Engineer: The target is a response regulatory domain-containing protein from the Bacteroidota/Chlorobiota group, possibly just one domain of it. The site is a mostly helical surface, and the binder is an antibody Fv with a heavy chain (HC) and a light chain (LC), each numbered sequentially.

Target: MKKLLIVDDEKDYLNSLVVSLRKKFDITFATNYSSALGELQKGVDIALIDIRLVKNDEKNIDGLKILEWIKMNKPEISAFIMSSYTEFSYAEHALNLGAKHFFKKPIDIISLTAILQEKG

Starting design: VH: QVQLQQPGAELVKPGASVKLSCKASGYTFTNFPMHWVKQRPGHGLEWIGEIWIRYDVDNYNEKIQKKATLTADKSSSTAFMQLSSLTSEDSAVYYCARANLAFGLDVWGAGTTVTVSS VL: DILLTQSPAILSVSPGERVSFSCRASQSIDNLLHWYQQRTNGSPRLLIKYATQSISGIPSRFSGSGSGTDFTLSINSVESEDIANYYCQQFYDQRWTFGSGTKLEIK

Backbone model:
């Protein structure tokens, strides 16, 4: 099974993703920028990363910073971005940085699983 | 050759503002965040803030009274820091430095010495 | 904020001696720490990344060790060009901080 890192600061949503995906992937997770870097350094195949990782900070782009880190340090990782926010420029930047897909929350689990298996 | 060019000195009066420039060359300006670092005479390094130029997102050291505003001009590959309401405590060398996310602040400007004098 | 405490403030050694610089973090920061050198009238220079990793163009006499809260920069055999201030810097969170610095002097 491929190793999937999920990065999201919303614990309930993160747990729901883990439960839904654990039969298909070997899952590790992080809730913030620093712990995500820790997991990435240990090695993963796929990363699914939420853009905003700090509550009540509308300017937070920590997920995009993680994607930039992946591009520079471990470009072999298949990176995917998810977000509740639909700013077109963030989706364009994520794809230009090599993200395989940009998901708008709430994400359909069947679609998510299929895309992660196909492109991941 | 990756380089960051800063003017050497600025003399300003108390209460005034100054806009410090940092011109980048030798790399794709938008691919790397720019950081600013303050160093008062006889003191260590103090992080002021960063701008992620691709996203136009700026963050600041909130423990310092916010005096800085960070901007960037993509067309001229130049980062700017405006310092406002200057006092003698703002007399310092101000560095710009490129963050390489793999390696930290890997390229530094020579610094601009700001002197606040009545 | 994550506080980085460097000790001692001044190290005074003879040429050829081994020297070690201490940096202590107020909480665990894993390996998310860099070391910088700043010579008199110069800009800082990145020496060691991720606490222990070497950087191309930096003399091999410089090395880093530690993780978590306790970090060490070492120079195996001090040379006169190593007279400088040395700073640790954490990037564990988004509010980067530098240590207070240690000045290296030659006796």
């Amino acid at each position: 099974m491929k190793k999937l890192l999920i990065v999201d600061d919303e614990k309930d949503y993160l747990n729901s993703l883990v439960v839904s995906l654990r039969k298909k992937f070997d899952i590790t997770f992080a809730t913030n920028y620093s712990s995500a870097l820790g997991e990435l350094q240990k090695g993963v195949d796929i990363a699914l990363i939420d853009i905003r990782l700090v509550k009540n900070d509308e300017k937070n782009i920590d997920g995009l910073k993680i994607l930039e880190w992946i591009k520079m340090n471990k470009p072999e990782i298949s990176a995917f971005i998810m977000s509740s926010y639909t700013e077109f420029s963030y989706a364009e930047h994520a794809l230009n940085l090599g993200a395989k897909h940009f998901f708008k929350k709430p994400i359909d689990i069947i679609s998510l699983t299929a895309i992660l298996q196909e492109k991941g | 050759q990756v380089q960051l060019q800063q003017p050497g000195a600025e003399l300003v009066k108390p209460g005034a503002s100054v806009k410090l420039s940092c011109k980048a060359s030798g790399y794709t300006f938008t691919n790397f965040p720019m950081h600013w670092v303050k160093q008062r005479p006889g003191h260590g390094l103090e992080w002021i803030g960063e701008i992620w130029i691709r996203y136009d997102v700026d963050n600041y050291n909130e423990k310092i009274q916010k005096k800085a505003t960070l901007t960037a001009d993509k067309s001229s590959s130049t980062a700017f820091m405006q310092l406002s309401s200057l006092t003698s405590e703002d007399s310092a060398v101000y560095y710009c430095a490129r963050a390489n996310l793999a390696f930290g602040l890997d390229v530094w400007g020579a610094g601009t010495t700001v002197t606040v004098s009545s | 904020d994550i506080l980085l405490t460097q000790s001692p403030a001044i190290l005074s050694v003879s040429p050829g001696e081994r020297v070690s610089f201490s940096c202590r973090a107020s909480q665990s920061i894993d390996n998310l720490l860099h070391w910088y050198q700043q010579r008199t009238n110069g800009s800082p220079r990145l020496l060691i990344k991720y606490a222990t990793q070497s950087i191309s163009g930096i003399p091999s006499r410089f090395s880093g060790s530690g993780s978590g809260t306790d970090f060490t920069l070492s120079i195996n055999s001090v040379e006169s060009e190593d007279i400088a201030n040395y700073y640790c810097q954490q990037f564990y969170d988004q509010r980067w901080t530098f240590g207070s610095g240690t000045k290296l002097e030659i006796k």

Analyst: Every structure and outcome here is a computed prediction, with no laboratory measurement behind it. Each candidate is compared with the baseline, the best design so far.

Engineer: Take V to E at position 57 of HC, in CDR-H2. The valine rests against target I61.

Analyst: By the model, this candidate is far less likely to bind, and it is dropped. No reliable placement emerges. A charged carboxylate is probably a poor partner for the hydrophobic I61.

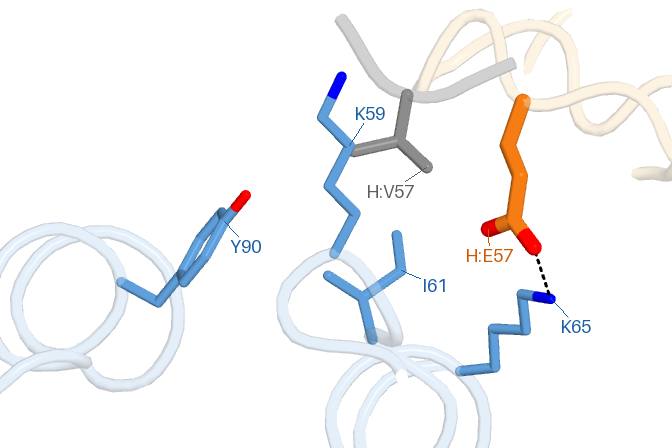
HC V to E at position 57 near target K59, I61, K65 and Y90, with the old side chain gray, the new one orange and target residues blue. In every panel, a dashed line is a polar contact in that particular model; the text counts only contacts that most of the models share.

Engineer: What about L to F at position 33 of LC? This CDR-L1 leucine has no steady target contact.

Analyst: Binding is predicted to be more likely, so this becomes the baseline. The phenylalanine makes no steady contact either, but neighboring LC L32 now packs against target L37. The larger side chain may adjust the loop from behind.

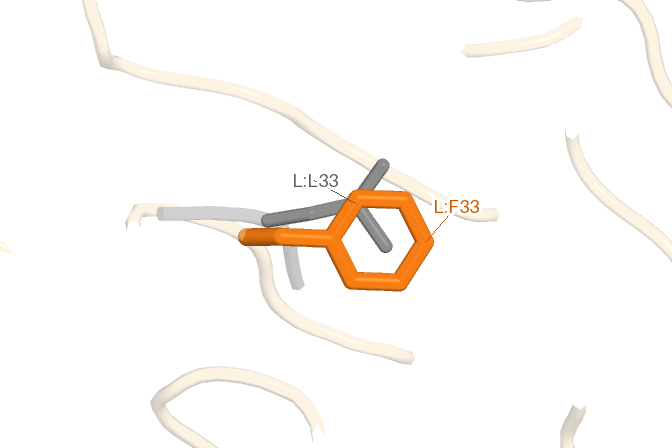
LC L to F at position 33, with no target residue close enough to draw.

Engineer: Now a pair: N to D at position 31 of HC, and W to Y at position 96 of LC. The asparagine grazes target E68 and M72, while the tryptophan has no lasting contact.

Analyst: The model rates the pair more likely to bind, and both are carried forward. The contacts are unchanged, so they explain nothing, and this candidate alone cannot apportion the credit.

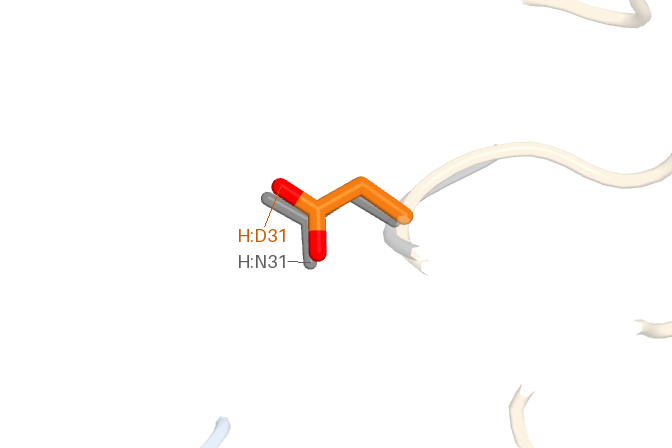
HC N to D at position 31, with no target residue near enough to show.

Engineer: Consider Q to H at position 94 of LC, in CDR-L3. The glutamine lies against target Y33 and hydrogen-bonds to D62 and K65.

Analyst: That is less likely to bind, by the model, so glutamine stays. Histidine keeps Y33 and the bond to D62, which it also packs against, but loses the bond to K65. An amide can donate and accept hydrogen bonds at once, and probably bridges the acid and the lysine better than a rigid ring.

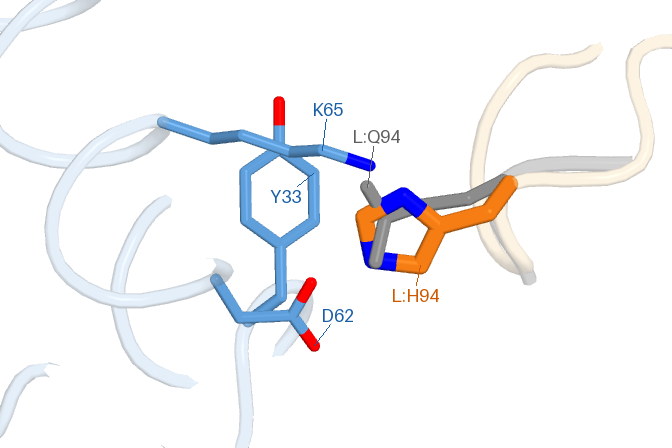
LC Q to H at position 94, with target Y33, D62 and K65.

Engineer: And F to T at position 103 of HC? That CDR-H3 phenylalanine makes no consistent contact with the target.

Analyst: The prediction is that it is more likely to bind, and T103 joins the baseline. Threonine has no steady contact either. An effect on loop shape is possible, but the contacts give no reason.

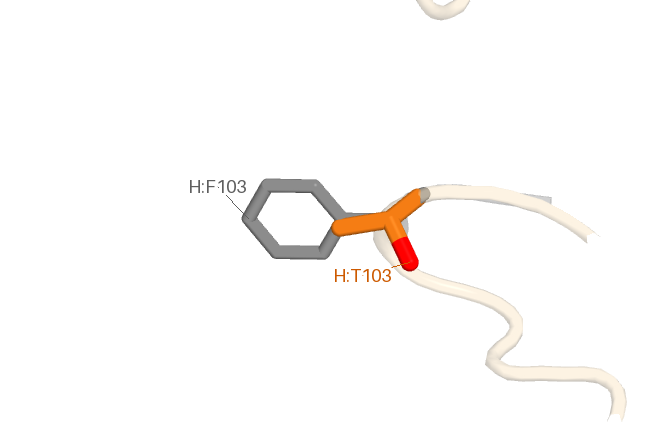
HC F to T at position 103, with no target residue within drawing range.

Engineer: In the same loop, take N to V at position 100 of HC. The asparagine only brushes target M72.

Analyst: Binding becomes far less likely in the model, and asparagine is kept. The complex has no dependable arrangement. So slight a contact hardly accounts for that, which suggests the amide supports the shape of CDR-H3.

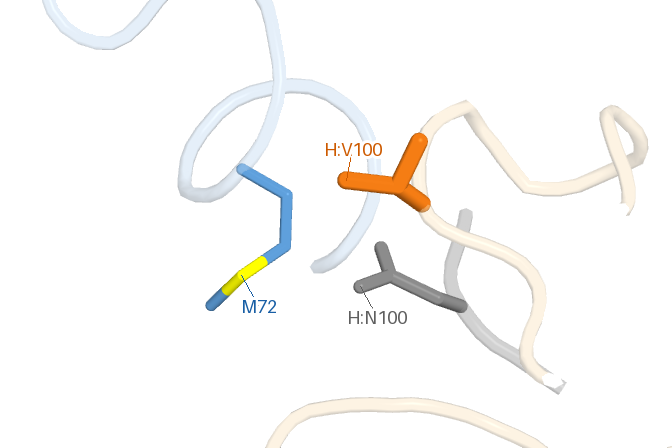
HC N to V at position 100, beside target M72.

Engineer: What about D to N at position 31 of HC, restoring the original residue? The aspartate just grazes target E68.

Analyst: It is about as likely to bind, by the model, so the baseline keeps D31. Asparagine grazes E68 too. This hints that the earlier pair's gain comes mainly from LC Y96.

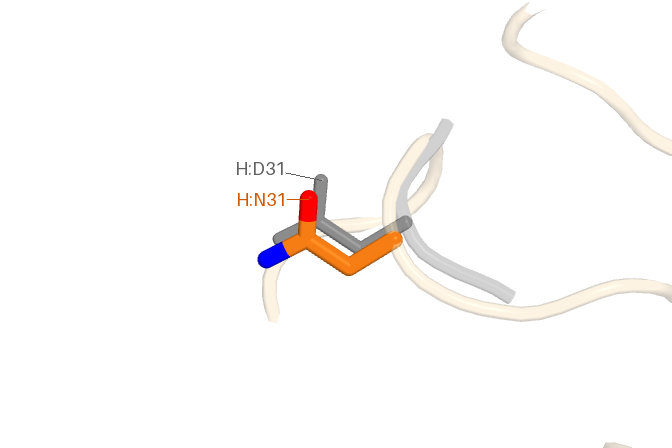
HC D to N at position 31, with no target residue close enough to appear.

Engineer: Two together in HC: N to D at position 100 and L to V at position 101. N100 skims target M72. L101 packs against E68, W69 and M72, with a backbone hydrogen bond to N73.

Analyst: This candidate is predicted less likely to bind and is set aside. D100 still skims M72, and V101 keeps all three packing partners, but the N73 bond disappears. Either the new charge or the branching of valine close to the backbone could disturb the loop.

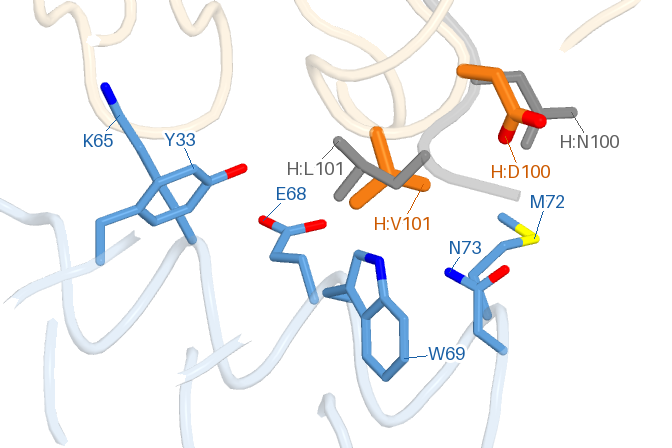
HC N to D at position 100 and L to V at position 101, with target Y33, K65, E68, W69, M72 and N73.

Engineer: Consider Y to L at position 50 of LC, in CDR-L2. The tyrosine hydrogen-bonds to target W69.

Analyst: The model makes it far less likely to bind, so tyrosine remains. Leucine scarcely reaches target Q41, and LC L32 loses its packing on L37. Without a hydroxyl, leucine cannot make the W69 bond, which probably helps seat the light chain.

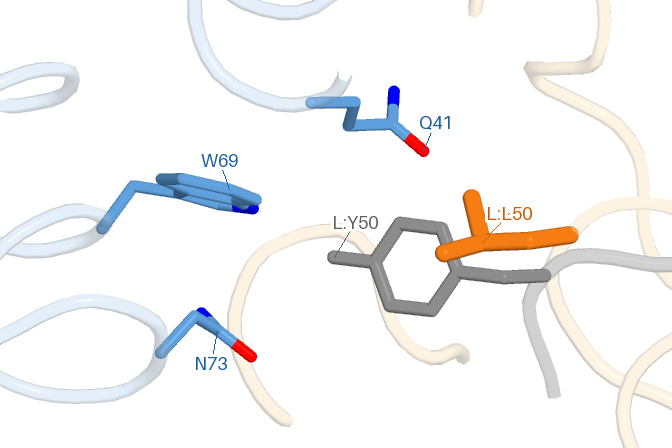
LC Y to L at position 50, with target Q41, W69 and N73.

Engineer: How does N to K at position 100 of HC fare? The asparagine has only that faint contact with target M72.

Analyst: It is far less likely to bind, by the model, and is discarded. No convincing complex forms. With valine and lysine both faring poorly, and aspartate appearing only in a losing pair, the loop seems to need a small, neutral, polar residue here.

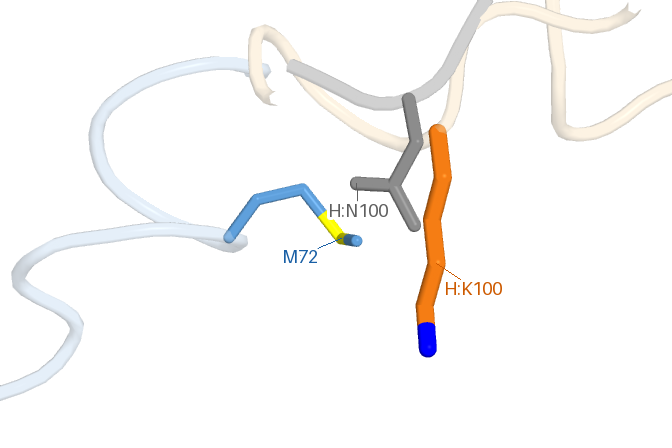
HC N to K at position 100, laid onto the baseline's pose beside target M72.

Engineer: Another HC pair: R to Y at position 54 and L to A at position 101. R54 forms a salt bridge with target E68 and leans on H93. L101 covers E68, W69 and M72 and bonds to N73.

Analyst: Together they leave the design less likely to bind in the prediction, so neither is kept. Y54 retains H93 but loses the salt bridge, and A101 retains everything except E68. HC Y55 also lets go of E68 and bonds to H93, while HC W52 gains target I61 and HC A102 gains M72. The weakened hold on E68 probably outweighs those gains, though neither replacement can be blamed alone.

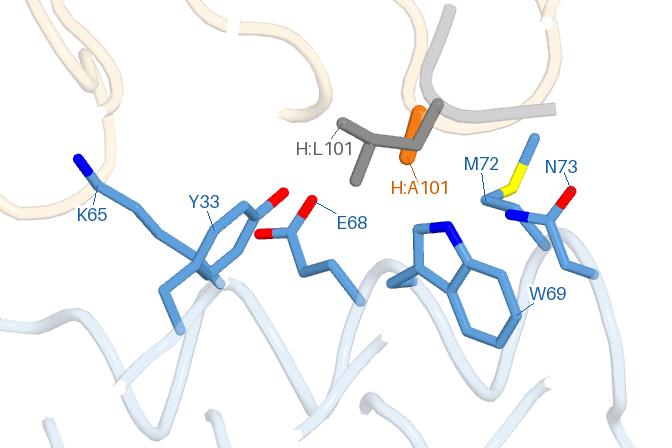
HC L to A at position 101, with target Y33, K65, E68, W69, M72 and N73.

Engineer: Take Y to H at position 55 of HC. This tyrosine packs against target I61, L64, E68 and H93, and hydrogen-bonds to E68.

Analyst: By the model, binding is less likely, and the baseline stands. Histidine bonds to both E68 and H93 but no longer packs against E68, and HC R54 shifts from H93 to L97. The larger ring probably fills this partly hydrophobic patch better, which an extra hydrogen bond does not make up for.

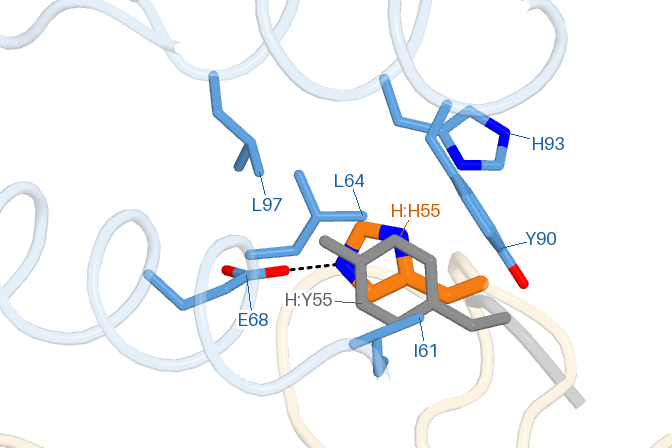
HC Y to H at position 55, with target I61, L64, E68, Y90, H93 and L97.

Engineer: What of Y to I at position 50 of LC, where the tyrosine bonds to target W69?

Analyst: That candidate comes out far less likely to bind in the model and is not kept. Isoleucine only grazes target Q41. LC Y92 gains a backbone hydrogen bond to S34, but HC L101 loses its bond to N73. As with leucine, an aliphatic side chain apparently cannot replace tyrosine's reach and hydroxyl.

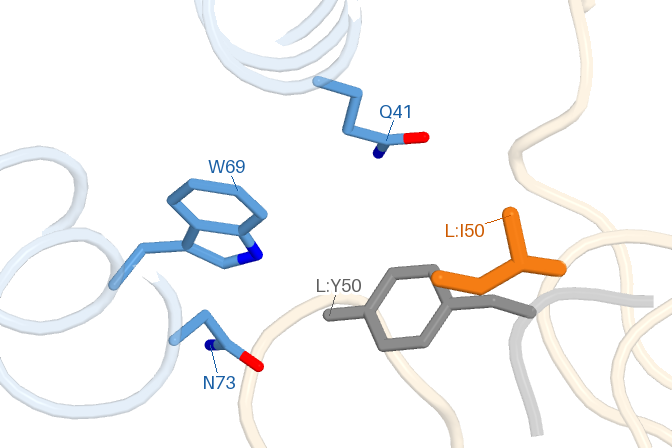
LC Y to I at position 50, with target Q41, W69 and N73.

Engineer: Consider N to D at position 31 of LC, in CDR-L1. This asparagine hydrogen-bonds to target Q41.

Analyst: The predicted result is a design far less likely to bind, so asparagine stays. Aspartate still bonds to Q41, so the contacts do not explain the drop. A negative charge may be costly to shield from water here.

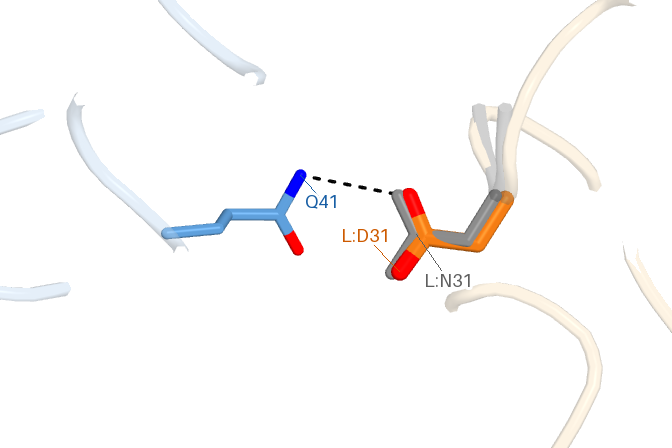
LC N to D at position 31, beside target Q41.

Engineer: And W to Q at position 52 of HC? The CDR-H2 tryptophan lies against target K65 and E68.

Analyst: Far less likely to bind, by the model, and it is dropped. The antibody finds no trustworthy position. The broad indole probably gives the aliphatic stems of those charged residues a surface that glutamine cannot supply.

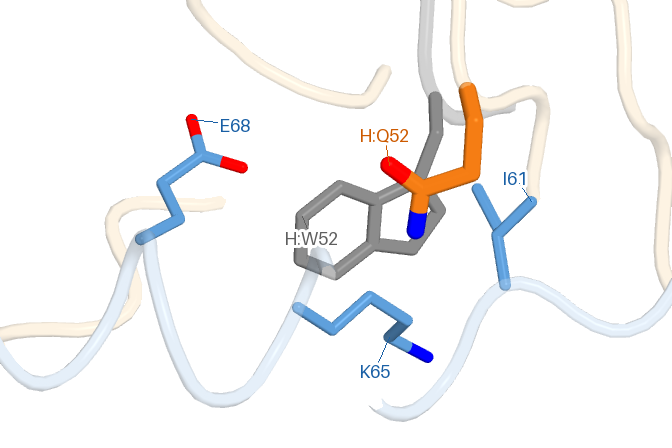
HC W to Q at position 52, with target I61, K65 and E68.

Engineer: Take L to F at position 32 of LC. The leucine packs against target S34 and L37.

Analyst: The model finds it about equally likely to bind, so leucine remains. Phenylalanine keeps L37 and trades S34 for G38 and Q41, while LC Y92 gains a backbone bond to S34. The patch seems to accept either hydrophobic shape.

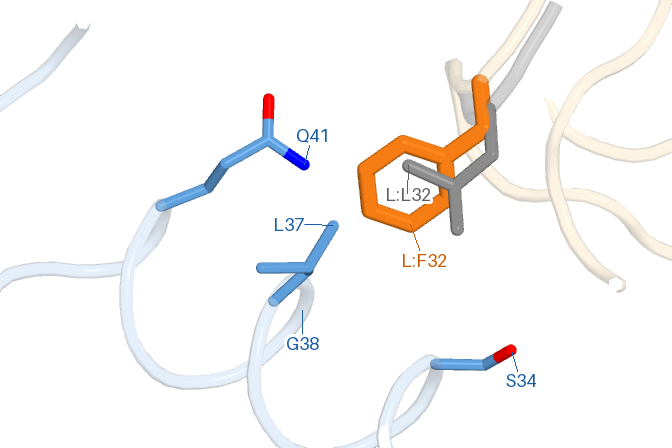
LC L to F at position 32, with target S34, L37, G38 and Q41.

Engineer: Which design is best overall?

Analyst: The one carrying HC D31 and T103 with LC F33 and Y96. By the model it is far more likely to bind than the starting design, and its predicted interface is confident.

Final design: VH: QVQLQQPGAELVKPGASVKLSCKASGYTFTDFPMHWVKQRPGHGLEWIGEIWIRYDVDNYNEKIQKKATLTADKSSSTAFMQLSSLTSEDSAVYYCARANLATGLDVWGAGTTVTVSS VL: DILLTQSPAILSVSPGERVSFSCRASQSIDNLFHWYQQRTNGSPRLLIKYATQSISGIPSRFSGSGSGTDFTLSINSVESEDIANYYCQQFYDQRYTFGSGTKLEIK

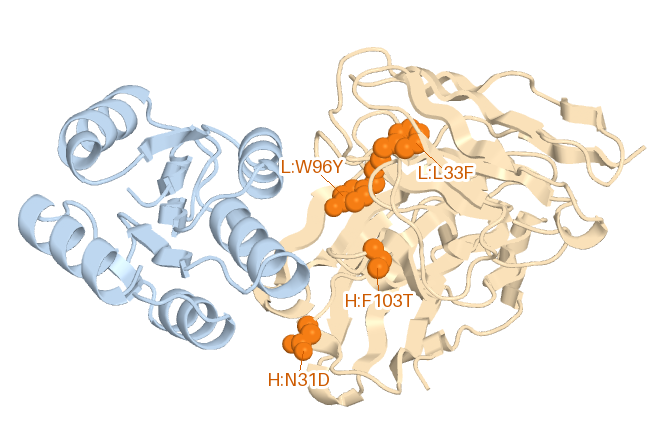
The whole final complex, with the target pale blue, the binder pale orange and side chains that differ from the start as orange spheres.

Engineer: So what does this target want from a binder?

Analyst: On HC, the predictions favor large aromatics at 52 and 55 against target K65, E68 and the I61 and L64 patch, with a hydrophobic valine at 57 on I61. They favor keeping R54 paired with E68 and L101 across E68, W69 and M72, though those are changed only in pairs. HC F32 also rests on M72, but is never varied.

On LC, they favor tyrosine at 50 for target W69, neutral amides at 31 for Q41 and at 94 for D62 and K65, and leucine or phenylalanine at 32 for L37.

They disfavor acids at HC 57 and LC 31, aliphatic residues at LC 50, smaller side chains at HC 52 and 55, and valine or lysine in place of HC N100. The predicted gains come from preserving the main contacts and changing loop residues that touch the target little or not at all.